The target is an MmcQ/YjbR family DNA-binding protein from Actinomycetes.

Target sequence: MAERPEVPAALLRRIRTVIDRFPECIEQDAWIGVCWRIRQQTVAHVFGGEDQLFRITFRAEPDEVAAFEHLGPPYFKTDWGSNVVGLVLDRETDWRELRELLTDSYCIQAPMKLAGRLRRPS

Starting binder, a 78-residue minibinder: MSRSEEVRELFRRAYDRFKASGNTDDFGSLMYVLEKDKNNPLYQALKEAQDALESGSIEEKAAIVEEIVRVYREYARQ

Predicted structure:
């Protein structure tokens, strides 16, 4: 059977450089891959698929969800969650943009007080 | 682990975590596990349940989880 690959340590380290700034955001092993949560709300989830590619999912505002769905690959709309979008990661991934997307996801999920702390001391 | 063993273990974890804390994330993981079998009644039940699981009251979530359990039991009789 085709197994889903474990997320490489280097990829986790790269994602952590973004997420470690997020107040009270906790990294947890998921059934598939690794996720980051704030107050039990998922901010990001990175995992391997049976296609041997890695993807990261994040939350987006409704107009952003529609825009990503229209844009198509490397973005995709997940079957789970009304506001969850995925990005297939590869060598062309724009990590500067991904940082902003993960930051926006955190701000959607976090209490306003915590999200304000992240934006204010920029 | 076979696909059916994986589904069984993940369902148990999803249910246990829901009962412990109201967390529904593992039901989303279960949809990823079942994604190549979209005709599966369990997959379809999860897809229909996602709005309630995501944004429902605790009572609405509990009701939909019990419906998913019913569908799961049919699946598990393989």
């Amino acid at each position: 059977m085709a197994e889903r690959p474990e997320v490489p340590a280097a990829l986790l380290r790269r994602i952590r450089t973004v997420i470690d700034r997020f107040p009270e955001c906790i990294e947890q092993d998921a059934w598939i891959g690794v996720c980051w949560r704030i107050r039990q709300q998922t901010v990001a989830h990175v995992f391997g698929g049976e296609d041997q590619l890695f993807r990261i999912t994040f939350r987006a505002e409704p107009d952003e969800v529609a825009a990503f769905e229209h844009l198509g690959p490397p973005y995709f709309k997940t079957d789970w969650g009304s506001n969850v979008v995925g990005l297939v990661l590869d060598r062309e991934t724009d990590w500067r943009e991904l940082r902003e997307l993960l930051t926006d996801s955190y701000c959607i999920q976090a209490p306003m007080k915590l999200a304000g702390r992240l934006r204010r001391p920029s | 682990m076979s696909r059916s063993e994986e589904v069984r273990e993940l369902f148990r974890r999803a249910y246990d975590r829901f009962k412990a804390s109201g967390n529904t994330d593992d039901f989303g993981s279960l949809m990823y596990v079942l994604e190549k079998d979209k005709n599966n009644p369990l997959y379809q039940a999860l897809k229909e349940a996602q709005d309630a699981l995501e944004s429902g009251s605790i009572e609405e979530k509990a009701a939909i989880v019990e419906e998913i359990v019913r569908v799961y039991r049919e699946y598990a009789r393989q």

The site spans target strands bearing Arg37, Thr42, His45, Phe47 and Arg59, and loops bearing Arg4, Trp31, Ile32, Asp79 and Trp80. All structures and binding effects described here are predicted by a model, not observed in experiments. Each design is made from the best design so far and compared with it.

## Position 33

What happens when binder Val33, in helix 2, is edited to Glu?

The design ranks far worse. Val33 only grazes target Arg4, Trp31 and Ile32, and with Glu the model cannot place the binder reliably. A charge may be poorly tolerated beside those nonpolar Trp and Ile side chains.

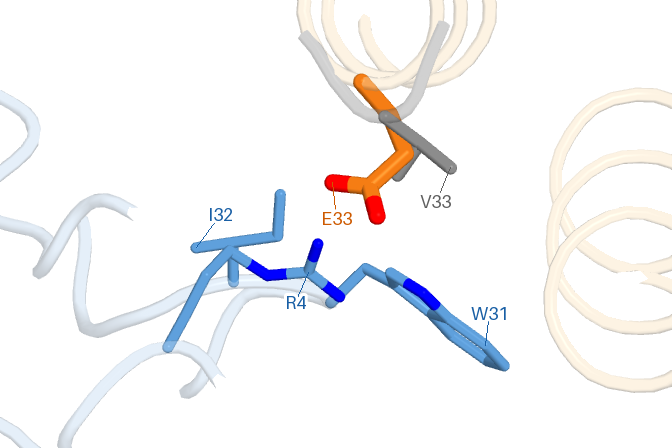
Val33 to Glu, overlaid on the earlier pose near target Arg4, Trp31 and Ile32, with the old side chain gray, the new one orange and target residues blue. Throughout, dashed lines are the polar contacts of just the one model drawn; the text follows the consensus of the predictions, so the two can differ.

## Position 6

How does binder Glu6 to Asp, in helix 1, fare?

It is computed to be strongly unfavorable. Glu6 forms a salt bridge with target Arg4 and both hydrogen-bonds to and rests against target Trp31. With Asp, no dependable binding pose emerges. The charge is unchanged, so the shorter reach is the likely problem.

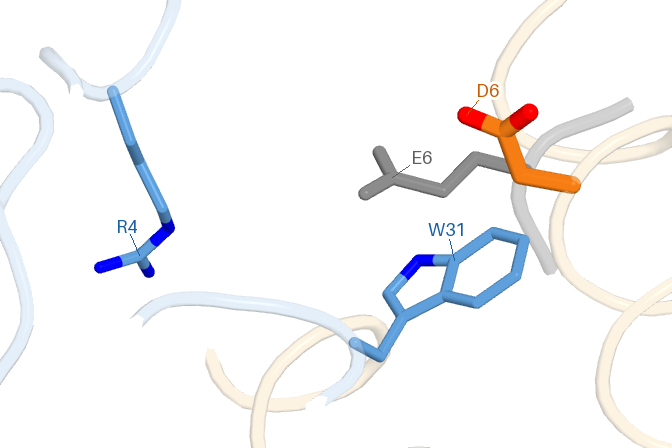
Glu6 to Asp, with target Arg4 and Trp31.

## Position 50

What does binder Gln50 to Tyr do in helix 3?

It ranks far better and is carried forward. Gln50 lies against target Trp80 and hydrogen-bonds to the backbone of target Asp79 and Gly81. Tyr instead hydrogen-bonds to target Arg59 while covering Trp80 and Gly81. Binder Tyr32 and Glu35 also gain contact with Trp80, though binder Leu53 loses it. A broad ring with a polar tip seems to suit this patch.

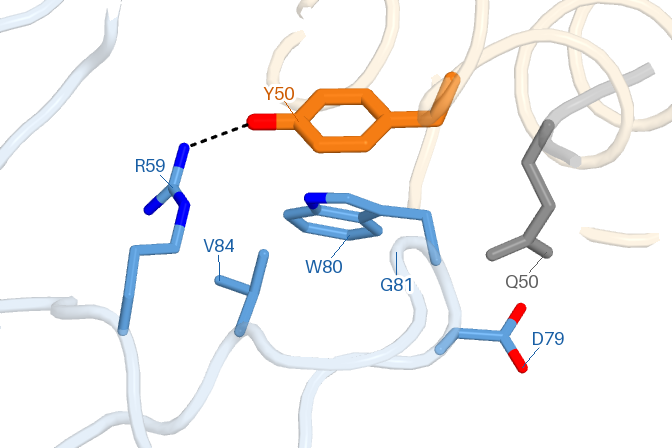
Gln50 to Tyr, with target Arg59, Asp79, Trp80, Gly81 and Val84.

## Position 6 again

What follows from binder Glu6 to Arg?

This is expected to hurt greatly. The bonds from position 6 to target Arg4 and Trp31 vanish, and Arg finds no lasting partner, although binder Glu35 picks up a salt bridge to Arg4. Together with the Asp result, this suggests that both negative charge and length matter.

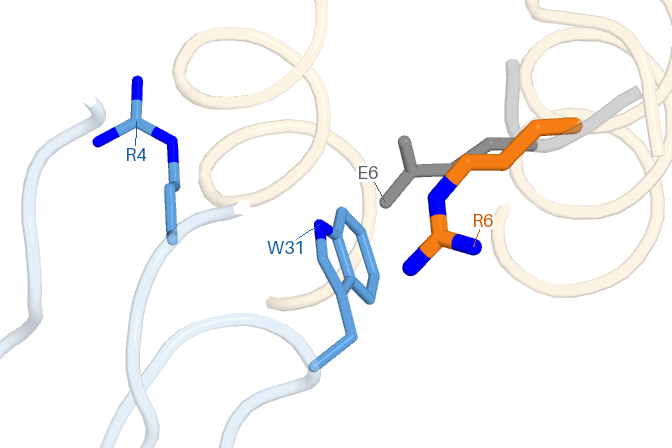
Glu6 to Arg, with target Arg4 and Trp31.

## Position 38

How does Lys38 to Tyr, in a binder loop, compare?

It ranks about the same and is not kept. A salt bridge to target Asp79 gives way to a hydrogen bond and close contact with the same residue, apparently an even trade.

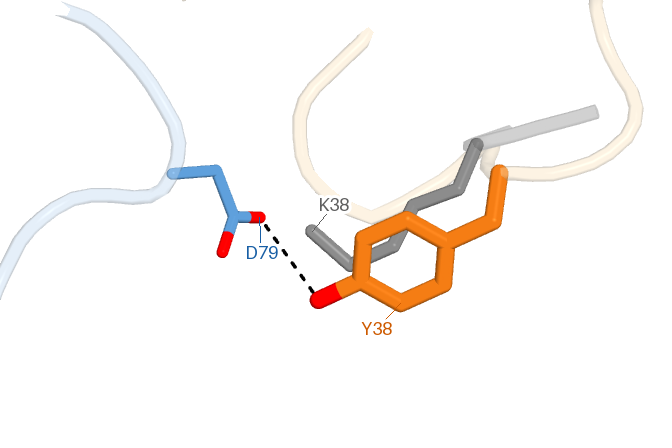
Lys38 to Tyr, with target Asp79.

## Position 35

What is the effect of binder Glu35 to Met, in helix 2?

The edit is computed to be favorable, making this the best design so far. Glu35 sits against target Trp80, and Met keeps that contact while also reaching target Phe47. A flexible, nonpolar side chain probably fits these aromatic rings better than a carboxylate does.

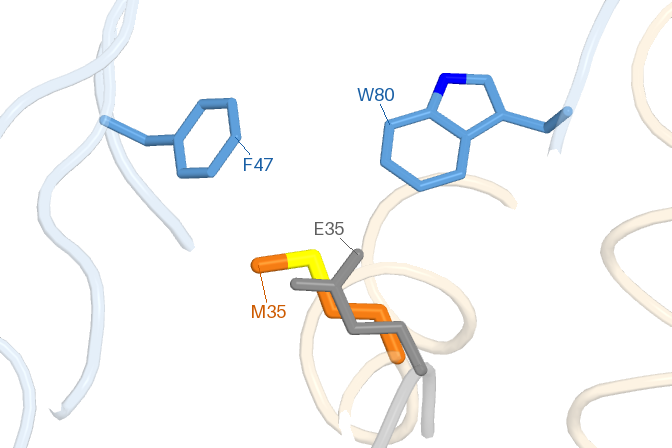
Glu35 to Met, with target Phe47 and Trp80.

## Position 50 again

With Met35 in place, how does binder Tyr50 to Gln fare?

It ranks far worse. Tyr50 hydrogen-bonds to target Arg59 and nestles against Arg59, Trp80, Gly81 and Val84, whereas Gln retains only Trp80. Binder Met35 loses Trp80 too, so the tyrosine may help hold its neighbors on the target.

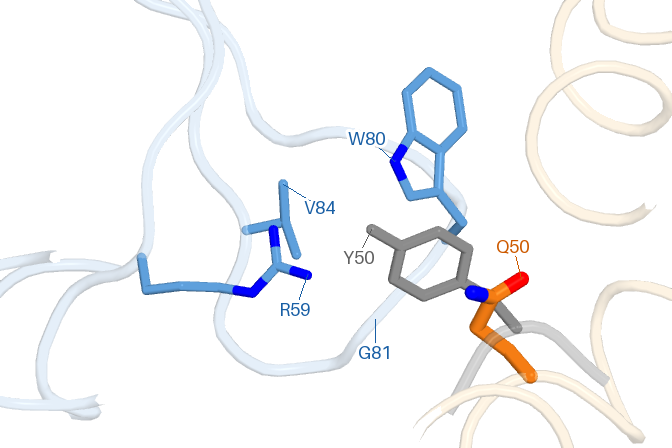
Tyr50 to Gln, with target Arg59, Trp80, Gly81 and Val84.

## Position 32

What happens with binder Tyr32 to Phe, in helix 2?

The edit is expected to hurt. Tyr32 contacts target His45, Phe47 and Trp80, and hydrogen-bonds to Trp80. Phe stays against His45 and Trp80 but loses the hydrogen bond and Phe47. The hydroxyl seems to help seat the ring, and a new salt bridge from binder Lys36 to target Glu50 does not make up for it.

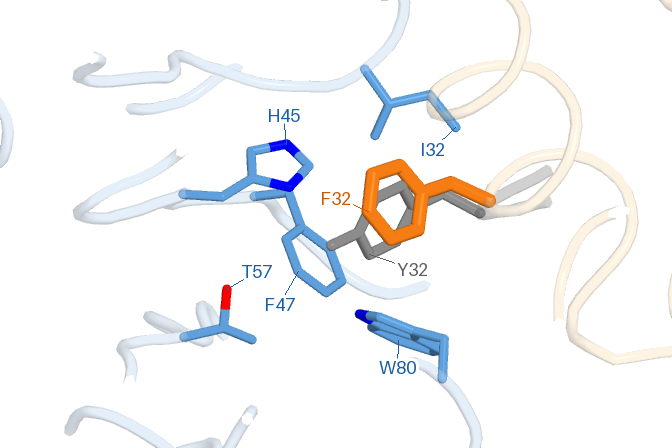
Tyr32 to Phe, with target Ile32, His45, Phe47, Thr57 and Trp80.

## Position 10

How does binder Leu10 to Tyr, in helix 1, rank?

It ranks far worse. Leu10 leans on target Trp31, and Tyr touches both Trp31 and target Ile32. However, binder Glu6 loses its hold on Trp31, and binder Tyr32 loses target Phe47. The larger ring may disturb a close fit.

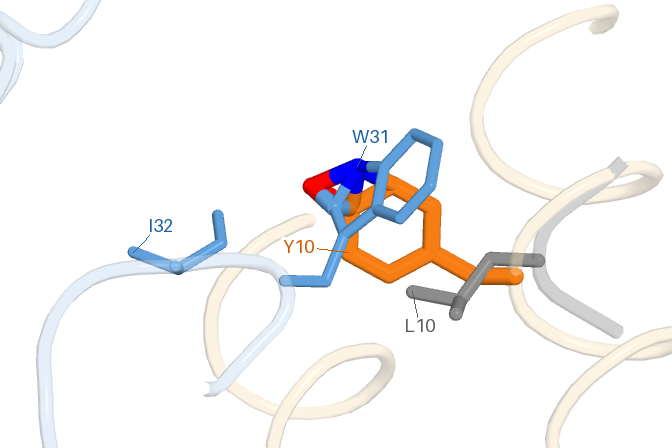
Leu10 to Tyr, with target Trp31 and Ile32.

## Position 29

What does binder Ser29 to Trp do in helix 2?

The result is computed to be strongly unfavorable. Ser29 touches target Trp31, and the new ring extends to target Ala30, Cys35 and His45 as well. Meanwhile binder Tyr32 loses target Phe47, and binder Asp51 loses a hydrogen bond to the backbone of target Ser82. The added bulk plausibly costs more elsewhere than it gains locally.

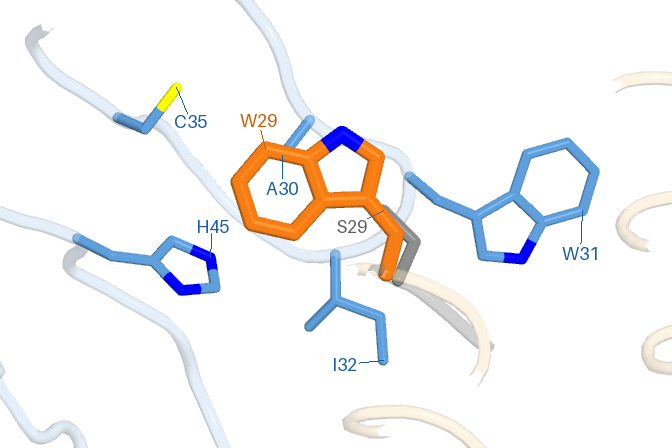
Ser29 to Trp, with target Ala30, Trp31, Ile32, Cys35 and His45.

## Position 33 again

How does binder Val33 to Leu compare?

It is computed to be about neutral, and Val stays. Either side chain rests against target Ile32. Given the Glu result, nonpolar character appears to matter more here than exact shape.

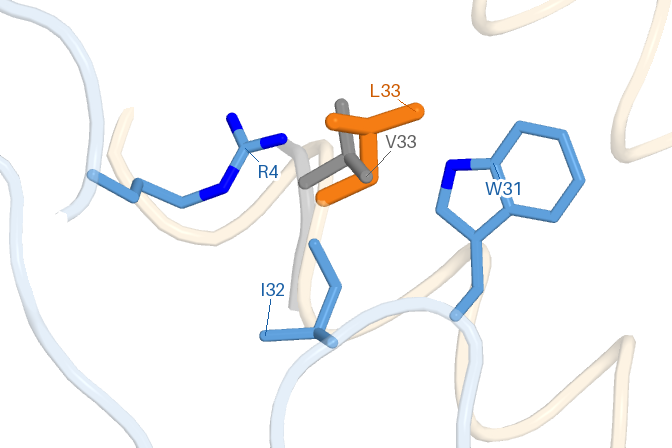
Val33 to Leu, with target Arg4, Trp31 and Ile32.

## Another residue at 50

What is the effect of binder Tyr50 to Pro?

It is expected to hurt badly. Pro still touches target Trp80 and Gly81 but loses Arg59 and Val84. The binder shifts, giving up contacts from its Ser29, Val33 and Met35. Like Gln, Pro lacks the long aromatic side chain, and it may also distort helix 3.

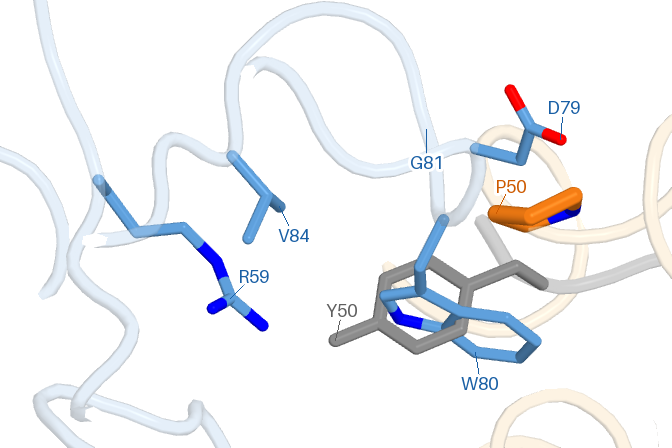
Tyr50 to Pro, with target Arg59, Asp79, Trp80, Gly81 and Val84.

## Position 54

How does binder Glu54 to Gln, in helix 3, fare?

The design ranks far worse. Glu54 forms a salt bridge with target Arg59 and hydrogen-bonds to the side chain and backbone of target Thr42. With Gln, the binder's placement becomes uncertain. Since the two residues are similar in size, the negative charge is probably what counts.

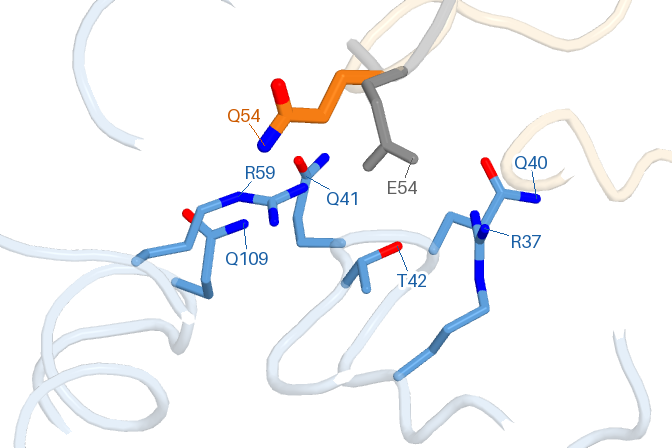
Glu54 to Gln, with target Arg37, Gln40, Gln41, Thr42, Arg59 and Gln109.

## Position 28

What follows from binder Gly28 to Ala, in helix 2?

It ranks better and is carried forward. Neither residue makes lasting contact with the target, and binder Tyr50 even loses target Val84, so the contacts do not explain the gain. Ala generally favors helices more than Gly does and may steady this one.

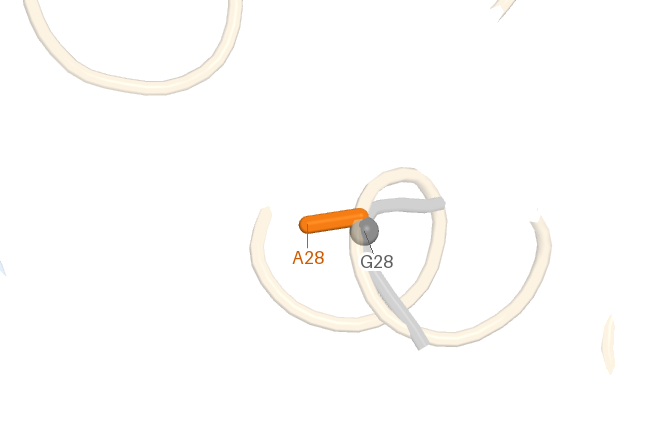
Gly28 to Ala, with no target residue near enough to be drawn.

## Position 10 again

What happens when binder Leu10 is edited to Ala?

This is computed to be highly unfavorable. Ala still touches target Trp31, but binder Tyr32 loses its hydrogen bond to target Trp80, and binder Met35 loses target Phe47. With both larger and smaller replacements ranking far worse, Leu seems well sized for the space.

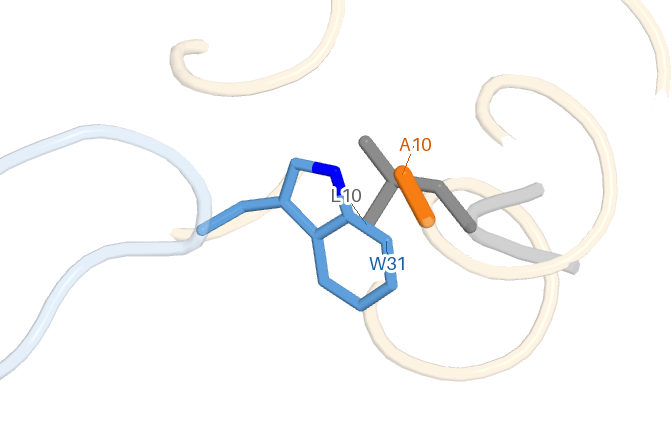
Leu10 to Ala, with target Trp31.

## Position 13

How does binder Arg13 to Phe, in helix 1, compare?

It is expected to hurt considerably. Both residues lie against target Trp31, so the local contacts say little about why. Elsewhere, binder Tyr32 loses its hydrogen bond to target Trp80, while binder Val33 and Met35 lose target Ile32 and Phe47, respectively. Arg may offer a cation–π interaction or flexibility that Phe lacks.

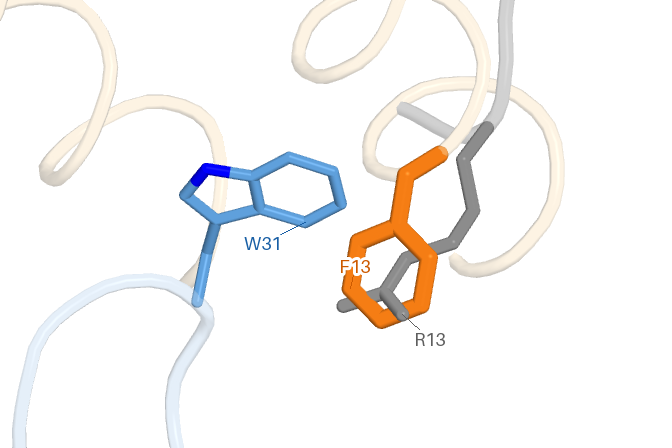
Arg13 to Phe, with target Trp31.

## The overall best design

The best design combines Gln50 to Tyr, Glu35 to Met and Gly28 to Ala. It ranks far better than the start, and its interface is predicted with confidence.

Final sequence: MSRSEEVRELFRRAYDRFKASGNTDDFASLMYVLMKDKNNPLYQALKEAYDALESGSIEEKAAIVEEIVRVYREYARQ

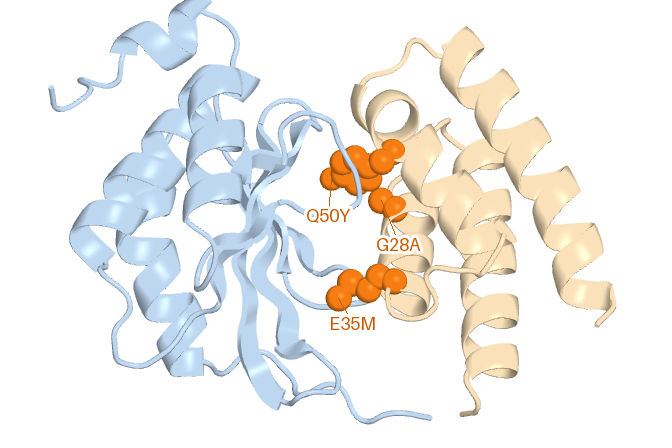
The whole final complex, with the target pale blue, the binder pale orange and the side chains that differ from the start as orange spheres.

## What this target wants

The predictions favor a binder that engages both of the site's tryptophans. Around target Trp31, they favor binder Leu10, Arg13 and Glu6, whose long acidic side chain also pairs with target Arg4. Nearby, binder position 29 does better small, and position 33 suits Val or Leu against target Ile32.

Around target Trp80, they favor Tyr at binder position 32, nonpolar Met at 35 reaching target Phe47, and Tyr at 50 hydrogen-bonding to target Arg59. Binder Glu54 supplies a negative charge for that same arginine. Position 38 accepts Lys or Tyr, and Ala is preferred to Gly at 28.

The binder edits predicted to be worth avoiding are shortening or reversing the charge of Glu6, neutralizing Glu54, placing Glu at 33, removing the hydroxyl of Tyr32, shrinking Leu10, putting Gln or Pro at 50, and introducing aromatic bulk at 10, 13 or 29. Touching more of the target is not expected to help if it unsettles the contacts already there.